The target was phosphoglycolate phosphatase from Pseudomonadota, and the site was a largely helical patch of its surface that mixed charged and nonpolar side chains.

Target sequence: MLNIAEYKTIVFDCDGVVLDSNVVKTEAYFRTAKRLGVTDAQAQALVDYHVRLGGISRYHKFDWYLREVLKQPVTKEAIQVWLDTFAGELEEGLMACAMADGLEALKAKTPDAPWMILSGGDQQEIRDLFHKRTLPSGEVLANLFAGGLFGSPDNKDEVLAREKASGHLRLPALFLGDSKYDHEAATNAGLDFVFLSDWTEVADWKAYCEENNIQVLPAIASLLNVK

Starting nanobody (VHH), numbered sequentially along the chain: QVQLVESGGGLVQPRGSLRLSCAASGFTISTAVMSWYRQAPGKEREMVSTIIVSSGRTNYSDSVKGRFTISRDNAKNTVYLHMNSLKPEDTAVYYCNAIRGGKKPWGQGTQVTVSS

The predicted pose of the binder on its target:
């Protein structure tokens, strides 16, 4: 069984794990596309691509969208319009979405393990957000993550390999995620993995976790009840 | 300091016209995505029109297509919404919004009331 206190590093995905932000991003993709003048069907195609391709950066999704759906020139300027619009559509939702219960209590149970965030989202956006959001205690959310806040353009495999090589990520380590890519990245890096199910958008997560013998818990607060 | 200031709202008769202005300060609109939103009492804020200022490309919600025109004047750092054929359902507070560099500042809003 899981023994949270034995881990030397704990890695958290952000969306669907620390923040209830999967729906915020899904809605922001739709609103961005609609603001920029596409049909409902085209806006839905972007949302569907985003949901299907968890872990892929927004840059790659907009590159694909412009090229394959909208059939428009893929220039830095065009992509920047989409990136800026999406970031703007996200702001209110990211500030307002629910934060996982039990973060501070879990930190108290893992005093010797630095925590780190490893997200598919934009790194600077996550860093800014975590320095603005506050915990029930009034402390800044970023203060829980002494191991760092990481996101795109770096992919999760690259960050895990780099932080292991530098010694900042020490095994045994645990990855808490809500996606298939989180599981794959954790496995490739030799981390233990727990799937958090309450906020996941993975439609077939039950079958996937069973087929891969993945431990499932509802949320971060569930870890308070393990050894 | 980034600021958007709307003007031009007021009371108008049905089938009348109004022109709203949104003056930007603290940034240039030339690289922004500029939009008009509106909020009627008890309803959510909804997009009315958008202009990608760099290209001049515009779009409109279905409810205003053919009646409203968004435009820009880069020299005055201002965006306009020319509203024709106004209906009572166009009654709302109209807000200017900009997106530039991932920030989304809002104006204070200007009231448009179309008498029934």

The site drew on two stretches of the target, Arg31 to Thr39 and Glu77 to Glu92. The starting binder met them with Thr50, Ile52 and Asn59 in CDR2, and chiefly Asn97, Ile99 and Lys104 in CDR3. Nothing was measured in a lab: the structures and every effect on binding were computed. Each variant was built on the best design so far, called the reference, and compared with it.

Predicted binding strength for the R57I variant was higher than for the starting design. In CDR2, Arg57 had only grazed target Gln72, and the isoleucine found no lasting partner, so the contacts did not explain the gain. This variant became the reference.

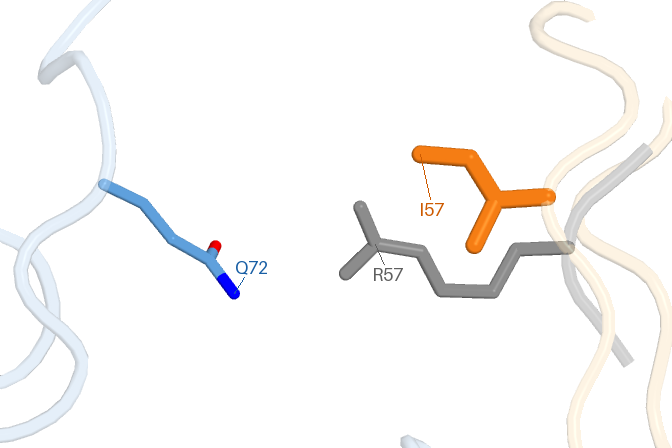
R57I near target Gln72, with the old side chain in gray, the new one in orange and the target in blue. These views use one predicted model apiece and draw its polar contacts as dashes; only those that persist from model to model count as bonds in the text.

Modelled binding of the target improved after N59F. The binder's asparagine had rested against target Gly37, whereas the phenylalanine lay against target Leu36 and Val81, and covering that nonpolar pair with a ring probably helped. Meanwhile, binder Ile52 lost touch with target Leu36, and binder Lys103 gave up both a salt bridge to target Glu91 and a close approach to the like-charged target Lys132. The substitution was kept.

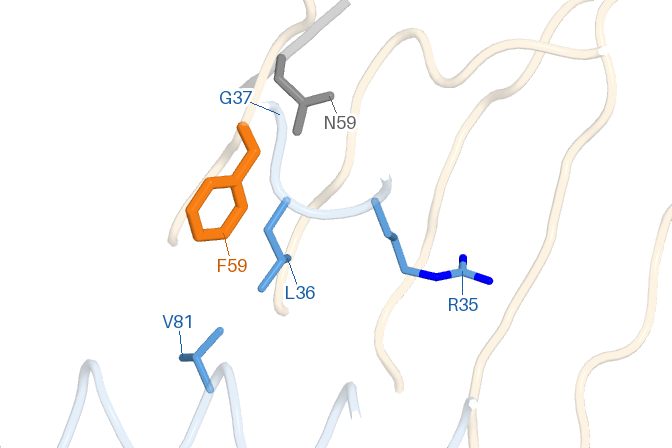
N59F beside target Arg35, Leu36, Gly37 and Val81.

Per the model, binding after N97E moved sharply downward. Asn97 in CDR3 had hydrogen-bonded to target Arg35. A glutamate might seem a natural partner for arginine, but the variant could not be placed reliably on the target. The longer, charged side chain may not have fitted where the small amide did.

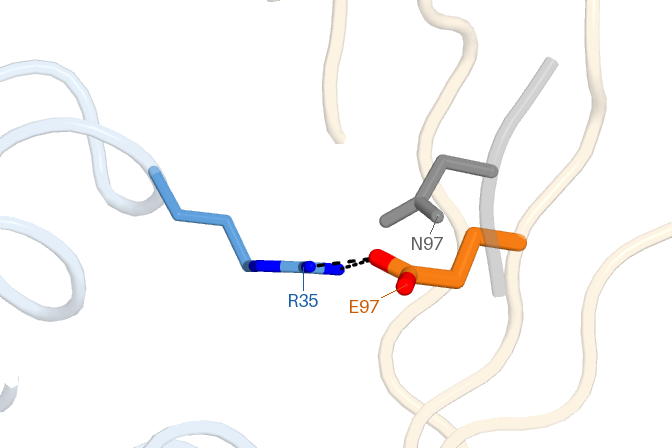
N97E beside target Arg35.

I'd call S35G/F59M/G102T a heavy loser for predicted binding. In the reference, the binder's Ser35 in CDR1 hydrogen-bonded to target Arg35, its Phe59 covered target Leu36 and Val81, and its Gly102 in CDR3 brushed target Gly88 and Glu91. No dependable complex emerged for the variant. Losing the hydroxyl or the ring could have mattered, but none of these substitutions was tried alone.

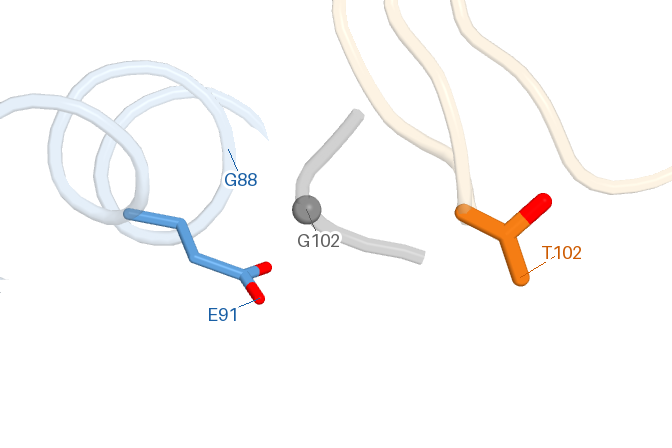
G102T near target Gly88 and Glu91, with the variant laid onto the earlier design's pose.

The R100V variant was predicted to bind more strongly than the reference, and replaced it. Neither arginine nor valine at this CDR3 position held a consistent contact with the target. Any benefit was presumably indirect, perhaps through loop shape or reduced positive charge.

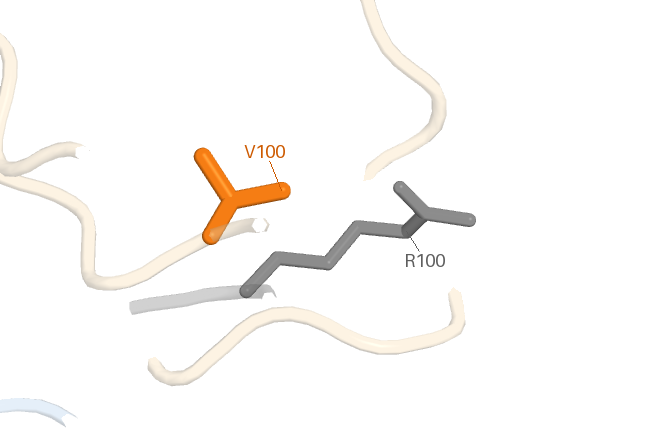
R100V, with no target residue close enough to be drawn.

Computed binding deteriorated severely after I57T/F59W/I99W. The binder's Ile57 had skimmed target Val81, its Phe59 had covered target Leu36 and Val81, and its Ile99 had nestled against target Arg35, Gly88 and Glu89. The variant had no trustworthy binding mode. Two tryptophans may have overfilled the interface, though this variant could not apportion the blame.

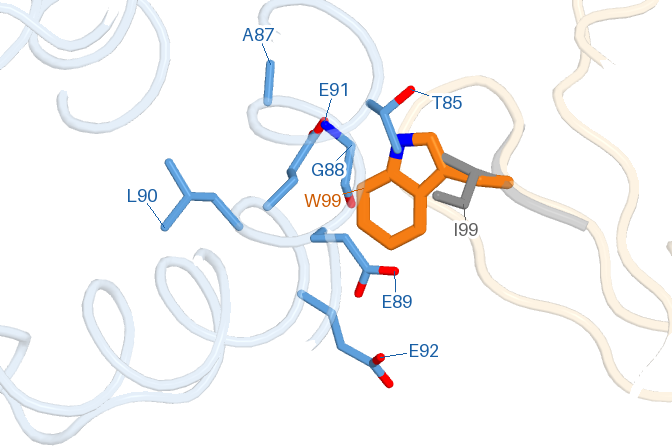
I99W, overlaid on the earlier design's pose, near target residues including Thr85, Gly88 and Glu89.

In the model, I52A moved binding downward relative to the reference. Alanine in this CDR2 position still touched target Val81, as isoleucine had. The smaller side chain probably buried less nonpolar surface in these surroundings, and the reference stood.

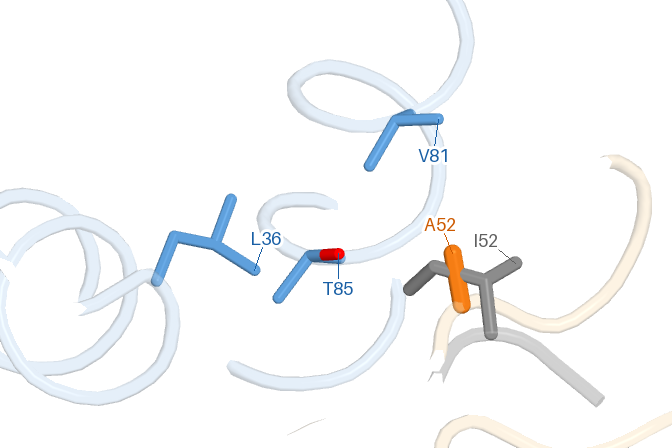
I52A beside target Leu36, Val81 and Thr85.

I'd count I99W alone as a loser by a wide margin for predicted binding. Isoleucine had fitted against target Arg35, Gly88 and Glu89, while tryptophan left the binder without a convincing placement. Glycine lets a neighbor come close to a helix backbone, and an indole was probably too bulky for that approach. This substitution was thus enough to cause a drop of the kind seen with I57T/F59W/I99W.

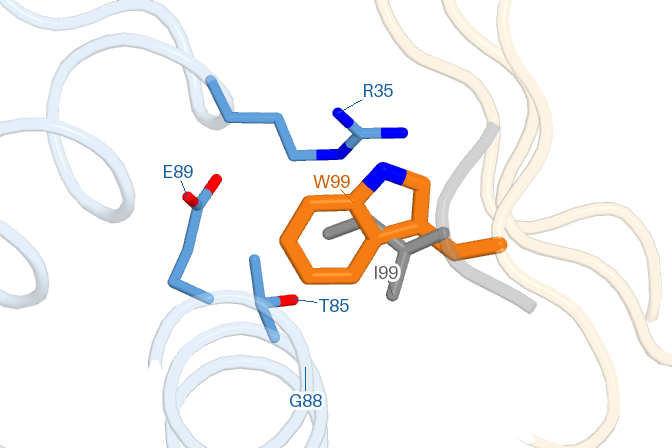
I99W beside target Arg35, Thr85, Gly88 and Glu89.

Expected binding strength for the I57K variant was lower than for the reference. The isoleucine's light touch on target Val81 disappeared, and lysine formed no stable contact, even with target Glu77 in the vicinity. Binder Met47 also came away from target Gly37, and binder Lys104 drew near the like-charged target Arg35. Since arginine had also trailed isoleucine, position 57 seemed ill suited to a long, positive side chain.

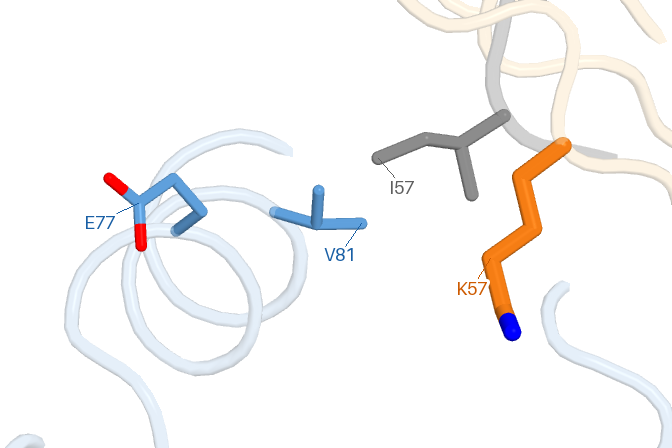
I57K near target Glu77 and Val81.

Predicted binding of the target deteriorated greatly after I99Y. The isoleucine's packing against target Arg35, Gly88 and Glu89 gave way to a complex too uncertain to read. As with tryptophan, an aromatic ring appeared to fit less well than a compact, branched side chain.

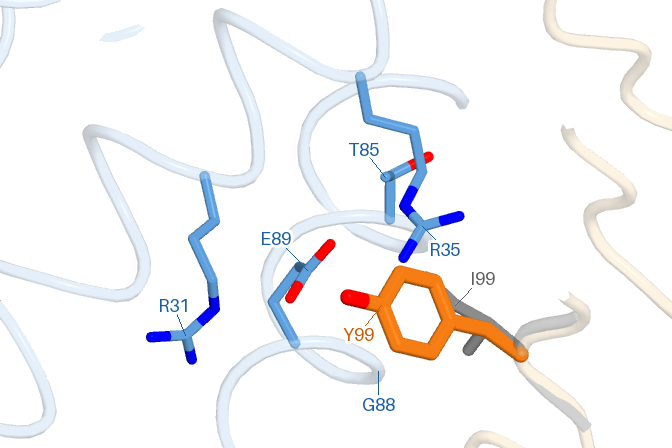
I99Y, overlaid on the earlier design's pose, with target Arg31, Arg35, Thr85, Gly88 and Glu89.

Per the model, binding after V33I/I52A/S55N moved upward, and this variant became the reference. In CDR1, Ile33 kept the valine's light contact with target Arg35 and Thr85 and also grazed target Val81. In CDR2, Ala52 stayed against that same Val81, and Asn55 hydrogen-bonded to the backbone of target Glu77, where serine had had no regular partner.

Nearby, binder Ile57 settled onto target Val81, binder Thr50 shifted its packing from target Arg35 to Leu36, and binder Met47 left target Lys34. Because I52A alone had hurt, its companions apparently compensated, perhaps through the new hydrogen bond or by the larger Ile33 using the freed space. Neither could be credited separately.

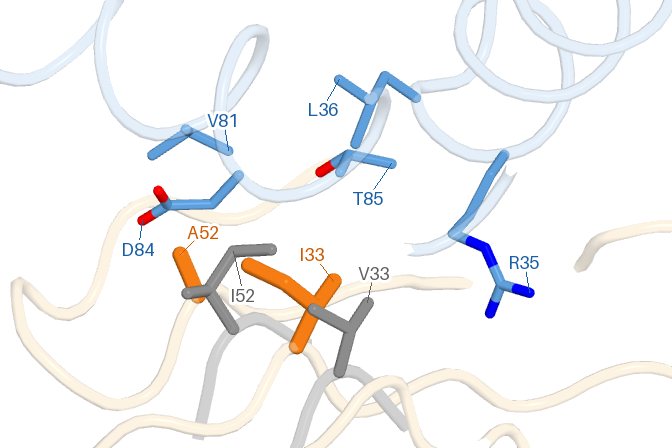
I52A and V33I with target Arg35, Leu36, Val81, Asp84 and Thr85.

I'd call I33F/F59L/G102S a major loser for modelled binding. The binder's Ile33 had lightly met target Arg35, Val81 and Thr85, its Phe59 had lain on target Leu36 and Val81, and its Gly102 had just reached target Glu91. No reliable arrangement was found afterward. Crowding at 33, reduced coverage at 59 and lost flexibility at 102 were all possible causes.

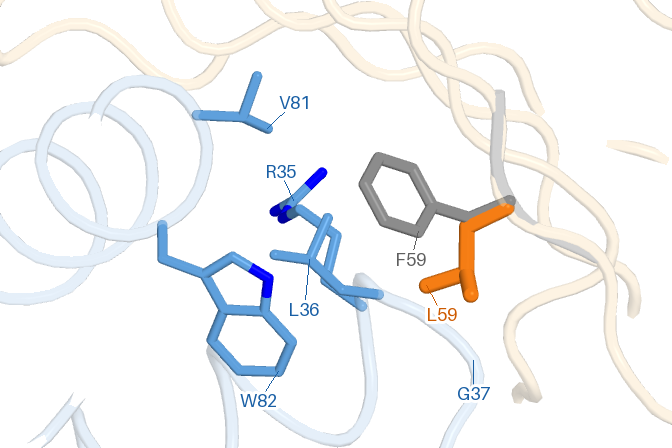
F59L, overlaid on the earlier design's pose, with target Arg35, Leu36, Gly37, Val81 and Trp82.

Computed binding strength for the T50R variant was far lower than for the reference. Binder Thr50 had hydrogen-bonded to the backbone of target Arg35 while leaning on target Leu36. The variant had no credible docking, plausibly because it forced a long, positive side chain into a snug spot beside the target's own arginine.

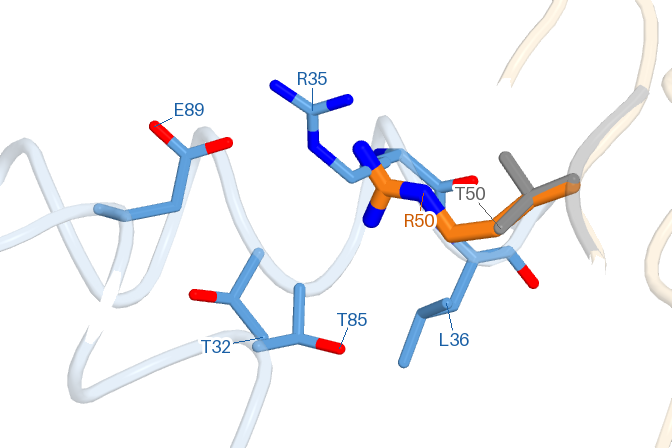
T50R, overlaid on the earlier design's pose, with target Thr32, Arg35, Leu36, Thr85 and Glu89.

After N97F, predicted binding deteriorated steeply. A phenyl ring could not reproduce the hydrogen bond from binder Asn97 to target Arg35, and the binder's position became uncertain. Both the lost bond and the added bulk may have contributed.

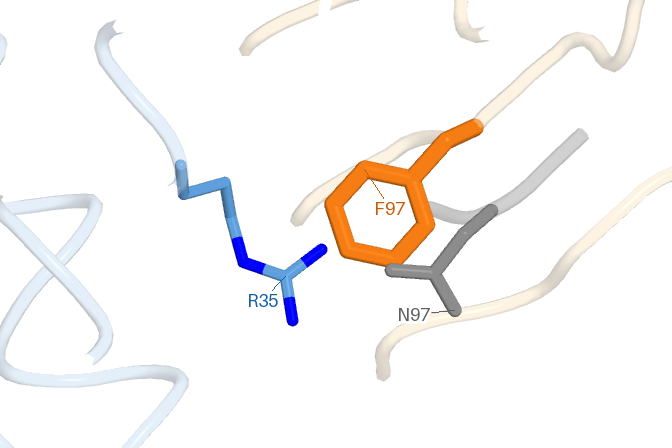
N97F beside target Arg35.

The model put binding after N97G far below that of the reference. The hydrogen bond to target Arg35 vanished, and glycine made no persistent contact in its place. Bulk alone therefore could not explain the losses at binder position 97. Taken together, glutamate, phenylalanine and glycine suggested a need for the asparagine's particular reach and hydrogen bonding.

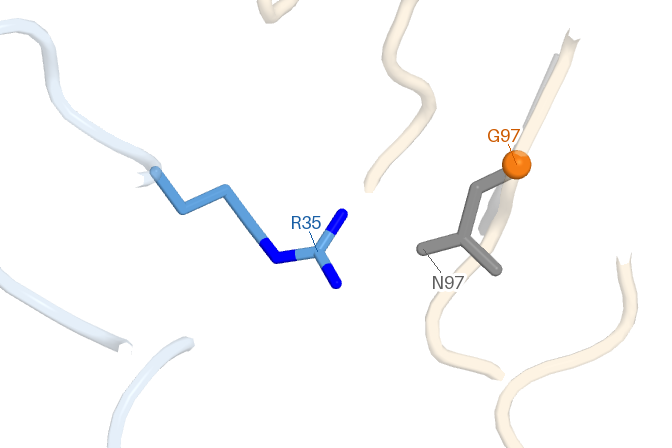
N97G beside target Arg35.

I'd call I99Y, tried again on the reference carrying V33I/I52A/S55N, a loser for predicted binding, though by less than before. This time tyrosine lay against target Arg35, Gly88 and Glu89 and hydrogen-bonded to both charged residues. However, it lacked the isoleucine's contact with target Thr85, and binder Lys104 lost its salt bridge to target Glu89, along with its proximity to the like-charged target Arg31. The new hydrogen bonds apparently did not repay what was displaced.

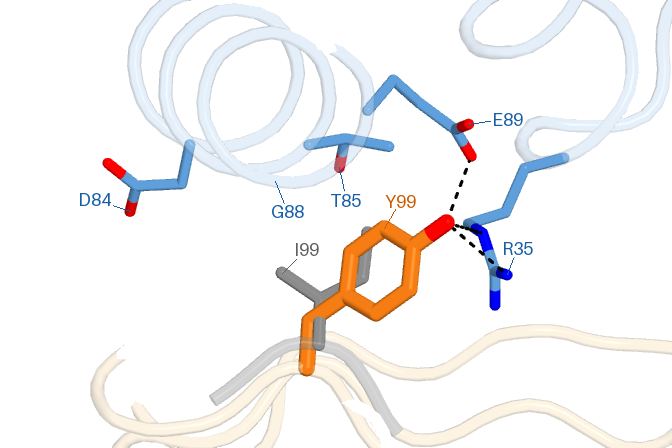
I99Y with target Arg35, Asp84, Thr85, Gly88 and Glu89.

The best design overall carried V33I/I52A/S55N/R57I/N59F/R100V. It was predicted to bind far better than the start, with a confidently modelled interface.

Final sequence: QVQLVESGGGLVQPRGSLRLSCAASGFTISTAIMSWYRQAPGKEREMVSTIAVSNGITFYSDSVKGRFTISRDNAKNTVYLHMNSLKPEDTAVYYCNAIVGGKKPWGQGTQVTVSS

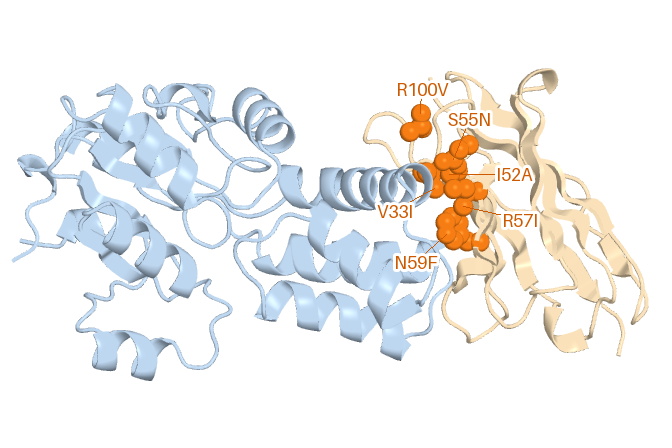
The final complex, with the target in pale blue, the binder in pale orange and the side chains that differ from the start as orange spheres.

The predictions favored a binder that surrounded target Arg35 with small, neutral hydrogen-bonding partners: Ser35 and Asn97, plus Thr50 at the arginine's backbone. The binder's framework Tyr37 and Met47 also packed against it, though neither was varied. Along target Thr85, Gly88 and Glu89, the preferred binder residue was the compact, aliphatic Ile99, with Lys104 supplying a salt bridge to that glutamate.

Target Leu36 and Val81 were best served by nonpolar cover from binder Phe59, joined at the valine by Ile57. Binder Ala52 was favored only in company with Ile33 and Asn55, the latter reaching the backbone of target Glu77. On the binder, the predictions argued against replacing Asn97, putting large aromatics at 99, or placing long, positive side chains at 50 or 57.